The target is a glycosyltransferase family 9 protein from Enterobacteriaceae.

Target sequence: MKVLIIRRDNIGDLILTTPLIATIARETGTQVDLLVNTYNKPVLDNNPHVGKVFLYSKLHHRSKGTSALSVLWQRLKTIIDLRRARYDVAIVAKERWDKRPLQWAKLAGAKKIIAIGNDCPPEVTDALPESTQNEHLVKLLARLAEPLGITAEPGPLELYVRPEERAAIKQKIHLPDDGLPVYGLQISSRRPEQRW

The site is mostly helical. Target L69, L72, W73, L76 and I80 form a hydrophobic strip, bordered by positively charged residues such as R75, R83, R86 and R100.

Starting 83-residue minibinder: NLKDEFIEIIKEVFEMVVEEYAEDIDDPEEVEKEAEKFVEAVEEEFDKNGDPDDEDAFFEVFLDADGKLEAFLLLFAEPDDDN

Predicted complex (target, then binder):
């Protein structure tokens, strides 16, 4: 089974989607491909459950030399690559479907489209009801796996930072040894809410 | 047929780009005309080398035209800085 997850929103929204990615990958025994709309896809870096990552590039984040036709070409190439992948399922990973992510799911040529909405258009083959309360987003998104026959509880948020990446950042910010002034140590101390 | 499906995909993507970048496009009618020329070029290339019922053959027409498409875009596009 080949699964595409579409999550175009901000960094936090993609982090909140990582339990769904992990659940689907573990239950299907395959990596999950994603379409994200941010150049800062680092949320997905090193994640063993993630296969291919497709980028929804925005013109405003490129040099002013980028033309509308260059964007057209990039999007056509992305759609061709998505269709060549032969996805069985595209998941609109959002608390309620939105026009643009659904358009991408359709253009990707997936056999099934899963989304949340009481008013989903006919392109959505597996529509789930909207939440009637302020539900935890991780739990709400976990329901998107139900049409796949997956009933496992969502796991934790998953971010993967390699030790060399962690060490490189520590070196770049020049964390001093114990001989630094007390103010230097307090610069390195975290806010109380970051203790865990 | 599959050729017609892909022509409609191209048109839909064009509309999506114009809609999202309307403020950054100086002359939308010129962009529309050039997109129509691109669609015609794809149709001609597909008629020469494609199979309208084979999606993989259609993708190979696009892949073989990658250099031709790049040259076509350069006729009215700025230098590509996407390495």
């Amino acid at each position: 089974m080949k699964v595409l997850i579409i999550r175009r929103d901000n960094i936090g929204d993609l982090i909140l989607t990582t339990p769904l990615i992990a659940t689907i990958a573990r239950e299907t025994g395959t990596q999950v491909d994603l379409l994200v709309n941010t150049y800062n896809k680092p949320v997905l870096d090193n994640n063993p459950h993630v296969g291919k990552v497709f980028l929804y590039s925005k013109l405003h984040h490129r040099s002013k030399g980028t033309s509308a036709l260059s964007v057209l070409w990039q999007r056509l190439k992305t759609i061709i690559d998505l269709r060549r992948a032969r996805y069985d399922v595209a998941i609109v990973a959002k608390e309620r479907w939105d026009k643009r992510p659904l358009q991408w799911a359709k253009l990707a040529g997936a056999k099934k489209i899963i989304a949340i909405g009481n008013d989903c258009p006919p392109e959505v083959t597996d529509a789930l009801p909207e939440s009637t309360q302020n539900e935890h987003l991780v739990k709400l998104l976990a329901r998107l796996a139900e049409p796949l026959g997956i009933t496992a509880e969502p796991g934790p948020l998953e971010l993967y930072v390699r030790p060399e990446e962690r060490a490189a950042i520590k070196q770049k910010i020049h964390l001093p040894d114990d001989g630094l002034p007390v103010y230097g140590l307090q610069i390195s101390s975290r806010r109380p809410e970051q203790r865990w | 047929n599959l050729k017609d499906e892909f022509i409609e995909i191209i048109k839909e993507v064009f509309e999506m780009v114009v809609e999202e970048y309307a403020e950054d496009i100086d002359d939308p009618e010129e962009v529309e005309k050039e997109a129509e020329k691109f669609v015609e070029a794809v149709e001609e290339e597909f008629d020469k080398n494609g199979d309208p019922d084979d999606e993989d053959a259609f993708f190979e027409v696009f892949l073989d035209a990658d250099g031709k498409l790049e040259a076509f875009l350069l006729l009215f596009a700025e230098p590509d800085d996407d390495n």

The binder lays its first helix along this site, with further contacts from its second helix, strands and loops. All structures and binding effects described here are computed, and none has been measured.

## Trial 1: E20->Y

What does E20->Y do in the binder's first helix? It is predicted to destabilize the complex greatly. Binder E20 forms salt bridges with target R75 and R100, rests against R100 and hydrogen-bonds to Y56. The variant cannot be placed reliably, so its contacts are unknown, but a bulky, neutral ring probably suits two arginines poorly. The starting design remains the running best.

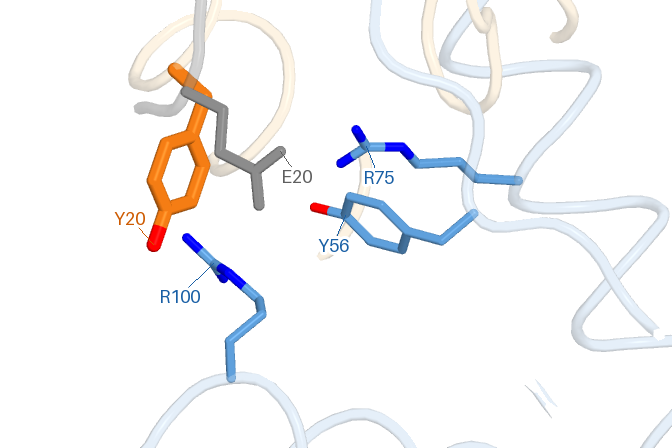
E20->Y is overlaid on the earlier pose, with the old side chain gray, the new one orange and target Y56, R75 and R100 blue. In every panel, a dashed line is a polar contact in that particular model; the text follows the consensus of the predictions, so the two can differ.

## Trial 2: A77->D

How does the loop mutation A77->D fare? It is predicted to stabilize the complex and joins the running best. Binder A77 only grazes target S67, whereas the aspartate forms a salt bridge with target R86 in a shifted pose.

Binder F58 and V61 gain packing on target R84 and I80, while the first helix loses contacts with target A68, V71 and L107. Binder E60 also approaches the like-charged target D81. The benefit may reflect this whole rearrangement as well as the new charge pair.

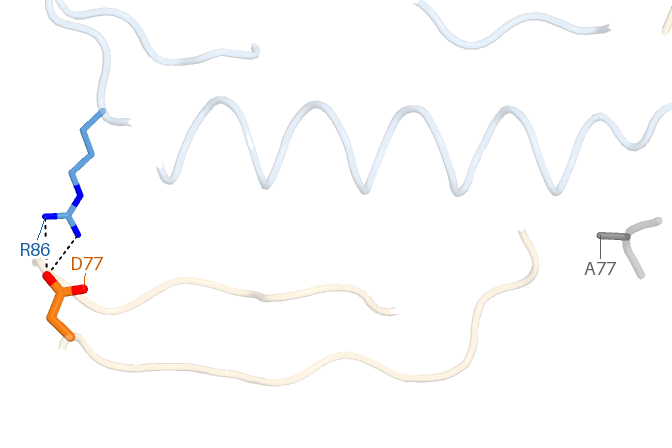
A77->D is shown with target R86, the old binder overlaid on the new pose.

## Trial 3: L73->A

What follows from L73->A in the second strand? The smaller side chain is predicted to stabilize the complex, and it is carried forward. Although binder L73 touches target L69 and W73 in the starting design, it has no steady target contact once A77->D is present. Neither does the alanine, so contacts do not explain the gain.

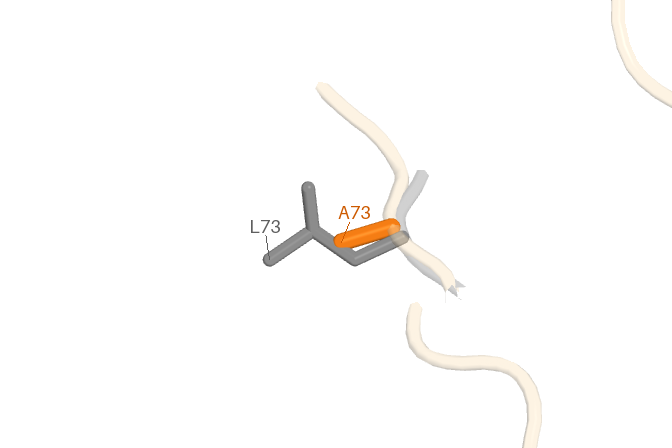
L73->A is shown with no target residue near enough to draw.

## Trial 4: E19->Q and E20->Y

What if the first helix takes E19->Q and E20->Y together? A large destabilization is predicted, and neither is kept. In the running best, binder E19 forms salt bridges with target K99 and R100, and binder E20 with target R75 and R100. The variant lacks both charges and has no reliable pose. Since E20->Y is already very costly alone, the effect of E19->Q remains unclear.

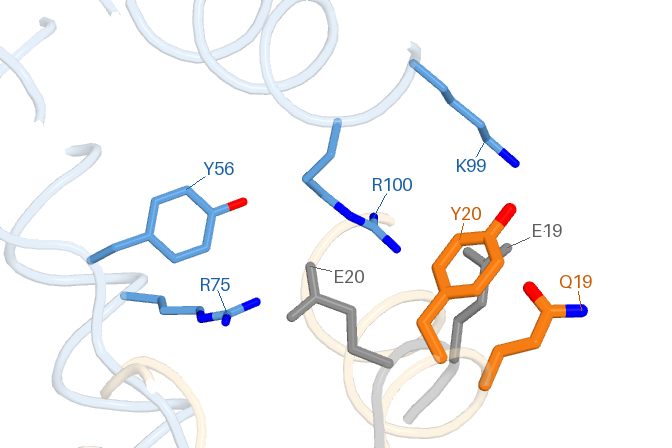
E19->Q and E20->Y are overlaid on the earlier pose with target Y56, R75, K99 and R100.

## Trial 5: M16->G and E34->D

How do M16->G in the first helix and E34->D in the second affect binding? Together they are predicted to destabilize the complex severely, and both are dropped. Binder M16 lies against target R100, Q103 and W104, while glycine merely brushes target R75. Binder E34 packs against target L69, which the shorter aspartate hardly reaches.

Binder V17 gains contact with target R75, but binder E19 loses its bridge to target R100. Lost packing and glycine's tendency to loosen helices are plausible causes, though neither mutation is tested alone.

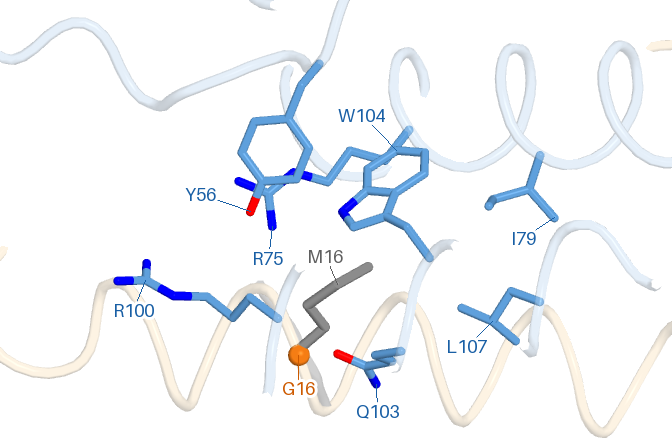
M16->G is shown with target residues including R75, R100, Q103 and W104.

## Trial 6: D24->E

Does D24->E, at the end of the first helix, make a difference? Predicted stability is about the same, so the running best keeps D24. The longer glutamate packs against target L59, which the aspartate only skims. This extra contact at the edge of the site appears to be worth little.

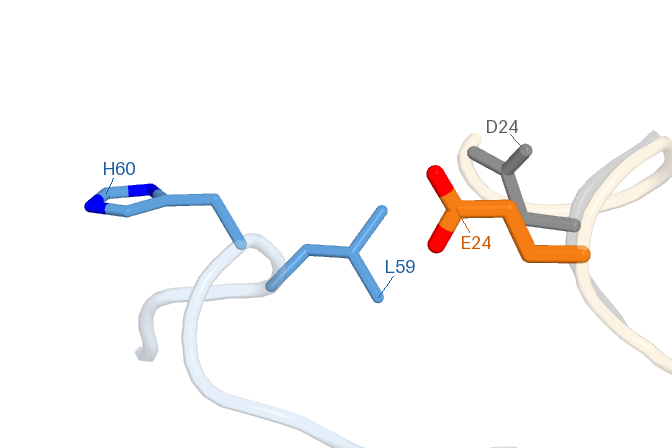
D24->E is shown with target L59 and H60.

## Trial 7: E19->D

What comes of E19->D in the first helix? It leaves predicted stability essentially unchanged and is not adopted. Binder E19 bridges to target K99 and R100, whereas aspartate scarcely reaches R100. Binder E12 also loses its hydrogen bond to target Q103, and binder Y21 its packing on target K58. The E19 bridges seem dispensable, at least while a negative charge stays nearby.

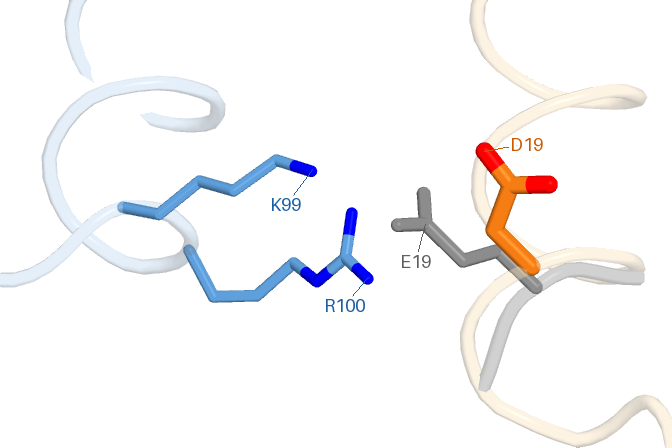
E19->D is shown with target K99 and R100.

## Trial 8: E20->Q

How does the complex respond to E20->Q, which swaps an acid for its amide? The mutation is predicted to destabilize it strongly and is discarded. Glutamine still rests against target R100 and hydrogen-bonds to R75, but both salt bridges are gone. The pose shifts, with binder Y21 losing its packing on target K58 and its hydrogen bond to the target L59 backbone, and binder I25 leaving target A68. Because glutamine is nearly the size of glutamate, charge is the likely difference.

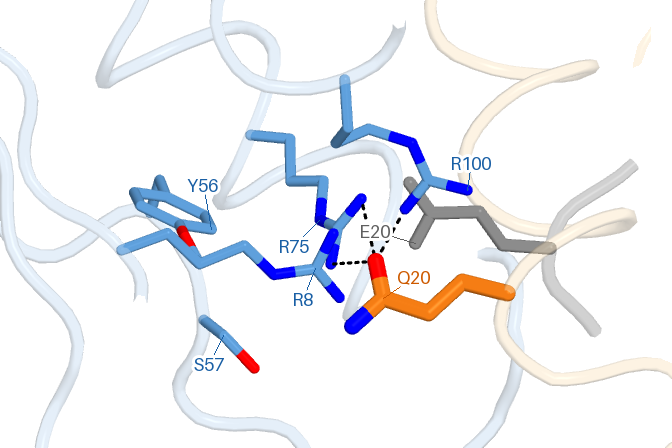
E20->Q is shown with target residues including Y56, R75 and R100.

## Trial 9: E5->D and E20->K

What happens with E5->D and E20->K, toward opposite ends of the first helix? The pair is predicted to destabilize the complex greatly, so the running best stands. Binder E5 normally packs against target R83 and forms a salt bridge with it, while binder E20 pairs with target R75 and R100. No trustworthy pose emerges for the variant. Repulsion between lysine and the arginines would fit the other results at position 20, although E5->D may contribute.

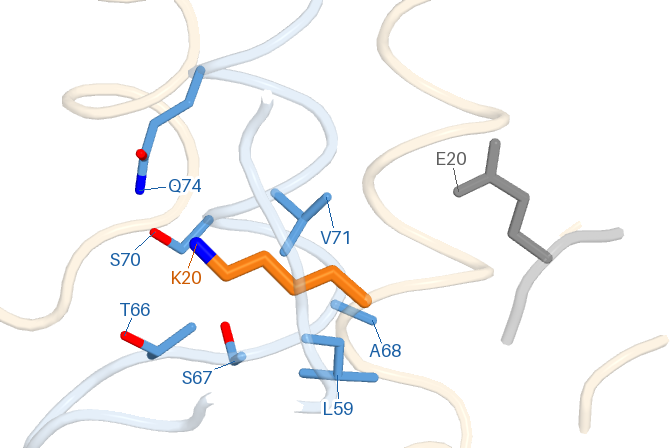
E20->K is overlaid on the earlier pose with target residues including L59, A68, V71 and Q74.

## Trial 10: F6->M and E44->R

What is the effect of F6->M in the first helix with E44->R in the second? They are predicted to stabilize the complex, and both enter the running best. Binder F6 has no lasting target contact, but the flexible methionine reaches target I80 in the hydrophobic strip. Binder V17 also gains packing on target R75. Position 44 makes no steady contact before or after. The added packing could explain the gain, but neither mutation can be credited separately.

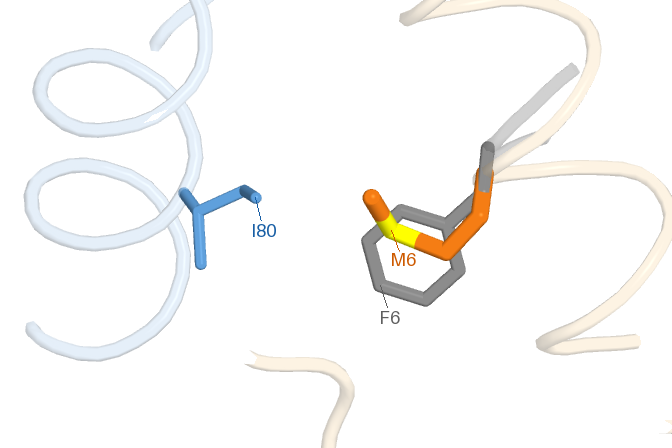
F6->M is shown with target I80.

## Trial 11: E34->V and F59->L

How do E34->V in the second helix and F59->L in the first strand fare? The prediction is a much less stable complex, and neither is retained. Valine gives up the packing of binder E34 on target L69. Binder F59 touches target I80, and its leucine replacement touches both I80 and R84. Elsewhere, binder E5 and E20 lose packing on target R83 and R100, respectively. These losses may outweigh the added contact, but either mutation could be responsible.

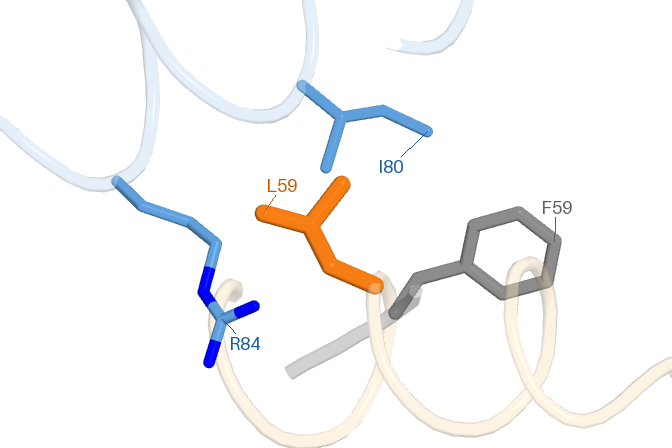
F59->L is shown with target I80 and R84.

## Trial 12: L63->Q

What does L63->Q do in the first strand? It is predicted to destabilize the complex sharply and is set aside. Binder L63 nestles against target W73, Q74 and K77, whereas glutamine only grazes target R84 in a shifted pose. New contacts appear, including a salt bridge from binder E55 to target R86, but binder E5, M6 and V17 lose packing. A polar amide is probably a poor substitute for leucine beside the tryptophan ring.

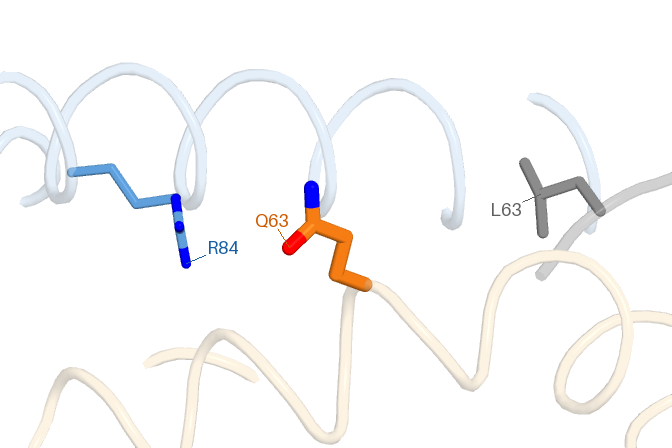
L63->Q is shown with target R84, the old binder overlaid on the new pose.

## Trial 13: E60->K

What if E60->K reverses a charge in the first strand? This is predicted to destabilize the complex, so E60 stays. Binder E60 sits near the negative target D81, but also forms salt bridges with target K77 and R84. Lysine finds no steady partner. As the pose shifts, binder E55 and D56 gain bridges to target R83 and R86, while binder E5 and M6 part from target R83 and I80. The two positive neighbours of E60 seem to matter more than the negative one.

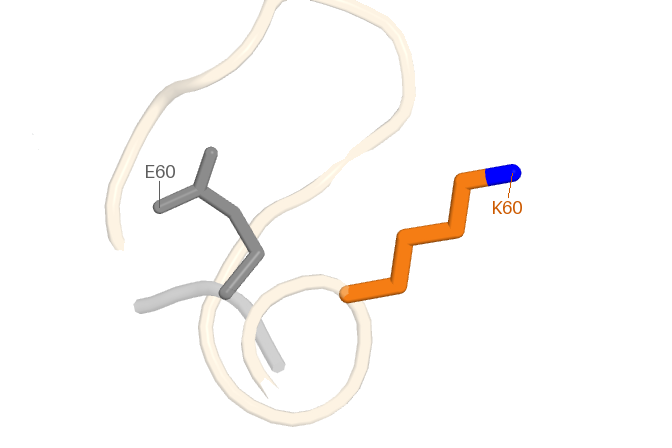
E60->K is shown with the old binder overlaid on the new pose and no target residue near enough to draw.

## Trial 14: F38->W

How does F38->W in the second helix turn out? A large destabilization is predicted, and the running best keeps F38. Both rings lie against target W73 and L76, but the surrounding contacts change. Binder M16, E30 and E34 gain packing, while binder V31 leaves target L69, binder F59 leaves target I80, and binder D66 loses a backbone hydrogen bond with target S70. The larger ring may disturb the fit, though its own contacts do not explain the loss.

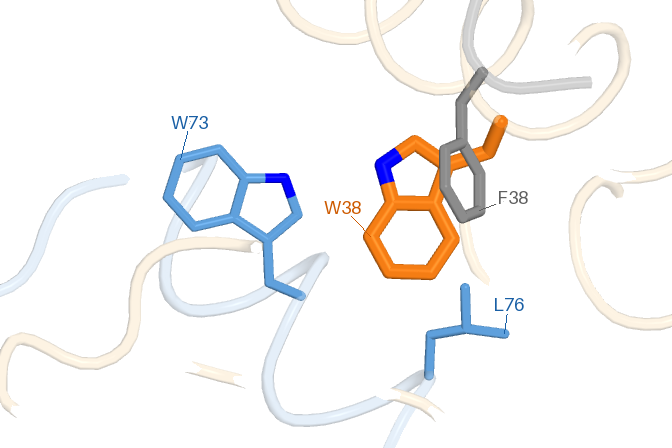
F38->W is shown with target W73 and L76.

## Trial 15: E20->N

What results from E20->N in the first helix? Asparagine is predicted to destabilize the complex severely and is not kept. Binder E20 hydrogen-bonds to target Y56 and bridges to R75 and R100, while the variant has no dependable placement. Being neutral and shorter, asparagine presumably lacks both the charge and the reach for this cluster.

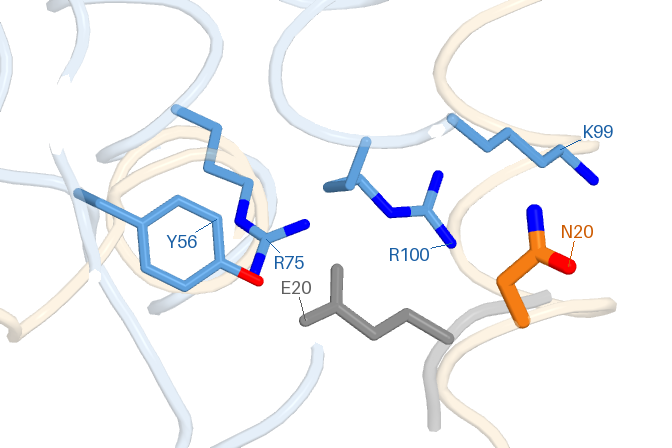
E20->N is overlaid on the earlier pose with target Y56, R75, K99 and R100.

## Trial 16: I9->Y and D66->N

What do I9->Y in the first helix and D66->N in a loop do together? They are predicted to destabilize the complex greatly, and both are dropped. Tyrosine keeps the packing of binder I9 on target R83, adds packing on target L107 and hydrogen-bonds to its backbone. Binder position 66 trades a backbone hydrogen bond with target S70 for packing on W73, and binder E5 loses packing on target R83. The contacts neither clearly explain so large a loss nor identify which mutation causes it.

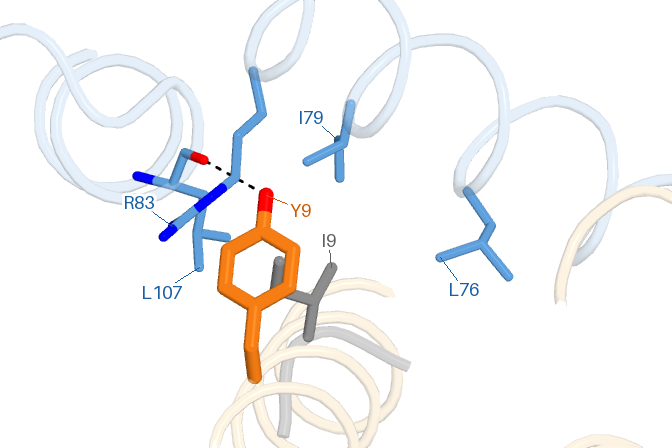
I9->Y is shown with target L76, I79, R83 and L107.

## What this target wants

The overall best design carries F6->M, E44->R, L73->A and A77->D. It has a confidently modelled interface and is predicted to form a far more stable complex than the starting design.

Final sequence: NLKDEMIEIIKEVFEMVVEEYAEDIDDPEEVEKEAEKFVEAVEREFDKNGDPDDEDAFFEVFLDADGKLEAFALLFDEPDDDN

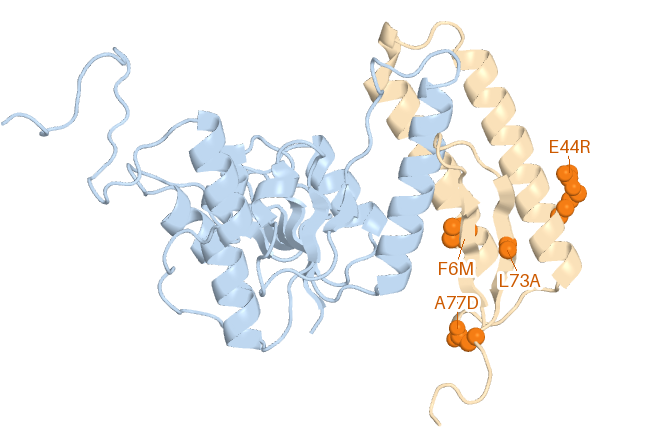
The whole final complex shows the target in pale blue and the binder in pale orange, with side chains that differ from the start as orange spheres.

The predictions most clearly favor glutamate at binder position 20, facing target Y56, R75 and R100. They also favor glutamate over lysine at position 60, beside target K77 and R84, and aspartate over alanine at binder position 77, although its bridge to target R86 is absent from the final model. Binder positions 19 and 24 accept either acid.

Along the hydrophobic strip, the predictions favor leucine at binder position 63 and phenylalanine at 38, both against target W73. Binder M6, I9, M16, E34 and F59 supply further packing, but the evidence for them comes only from paired mutations.

The changes to avoid, by these predictions, are removing the charge at binder position 20, reversing it at 60, making 63 polar and enlarging 38. The favored binder fits nonpolar side chains closely to the strip and sets acids against the arginines and lysines around it.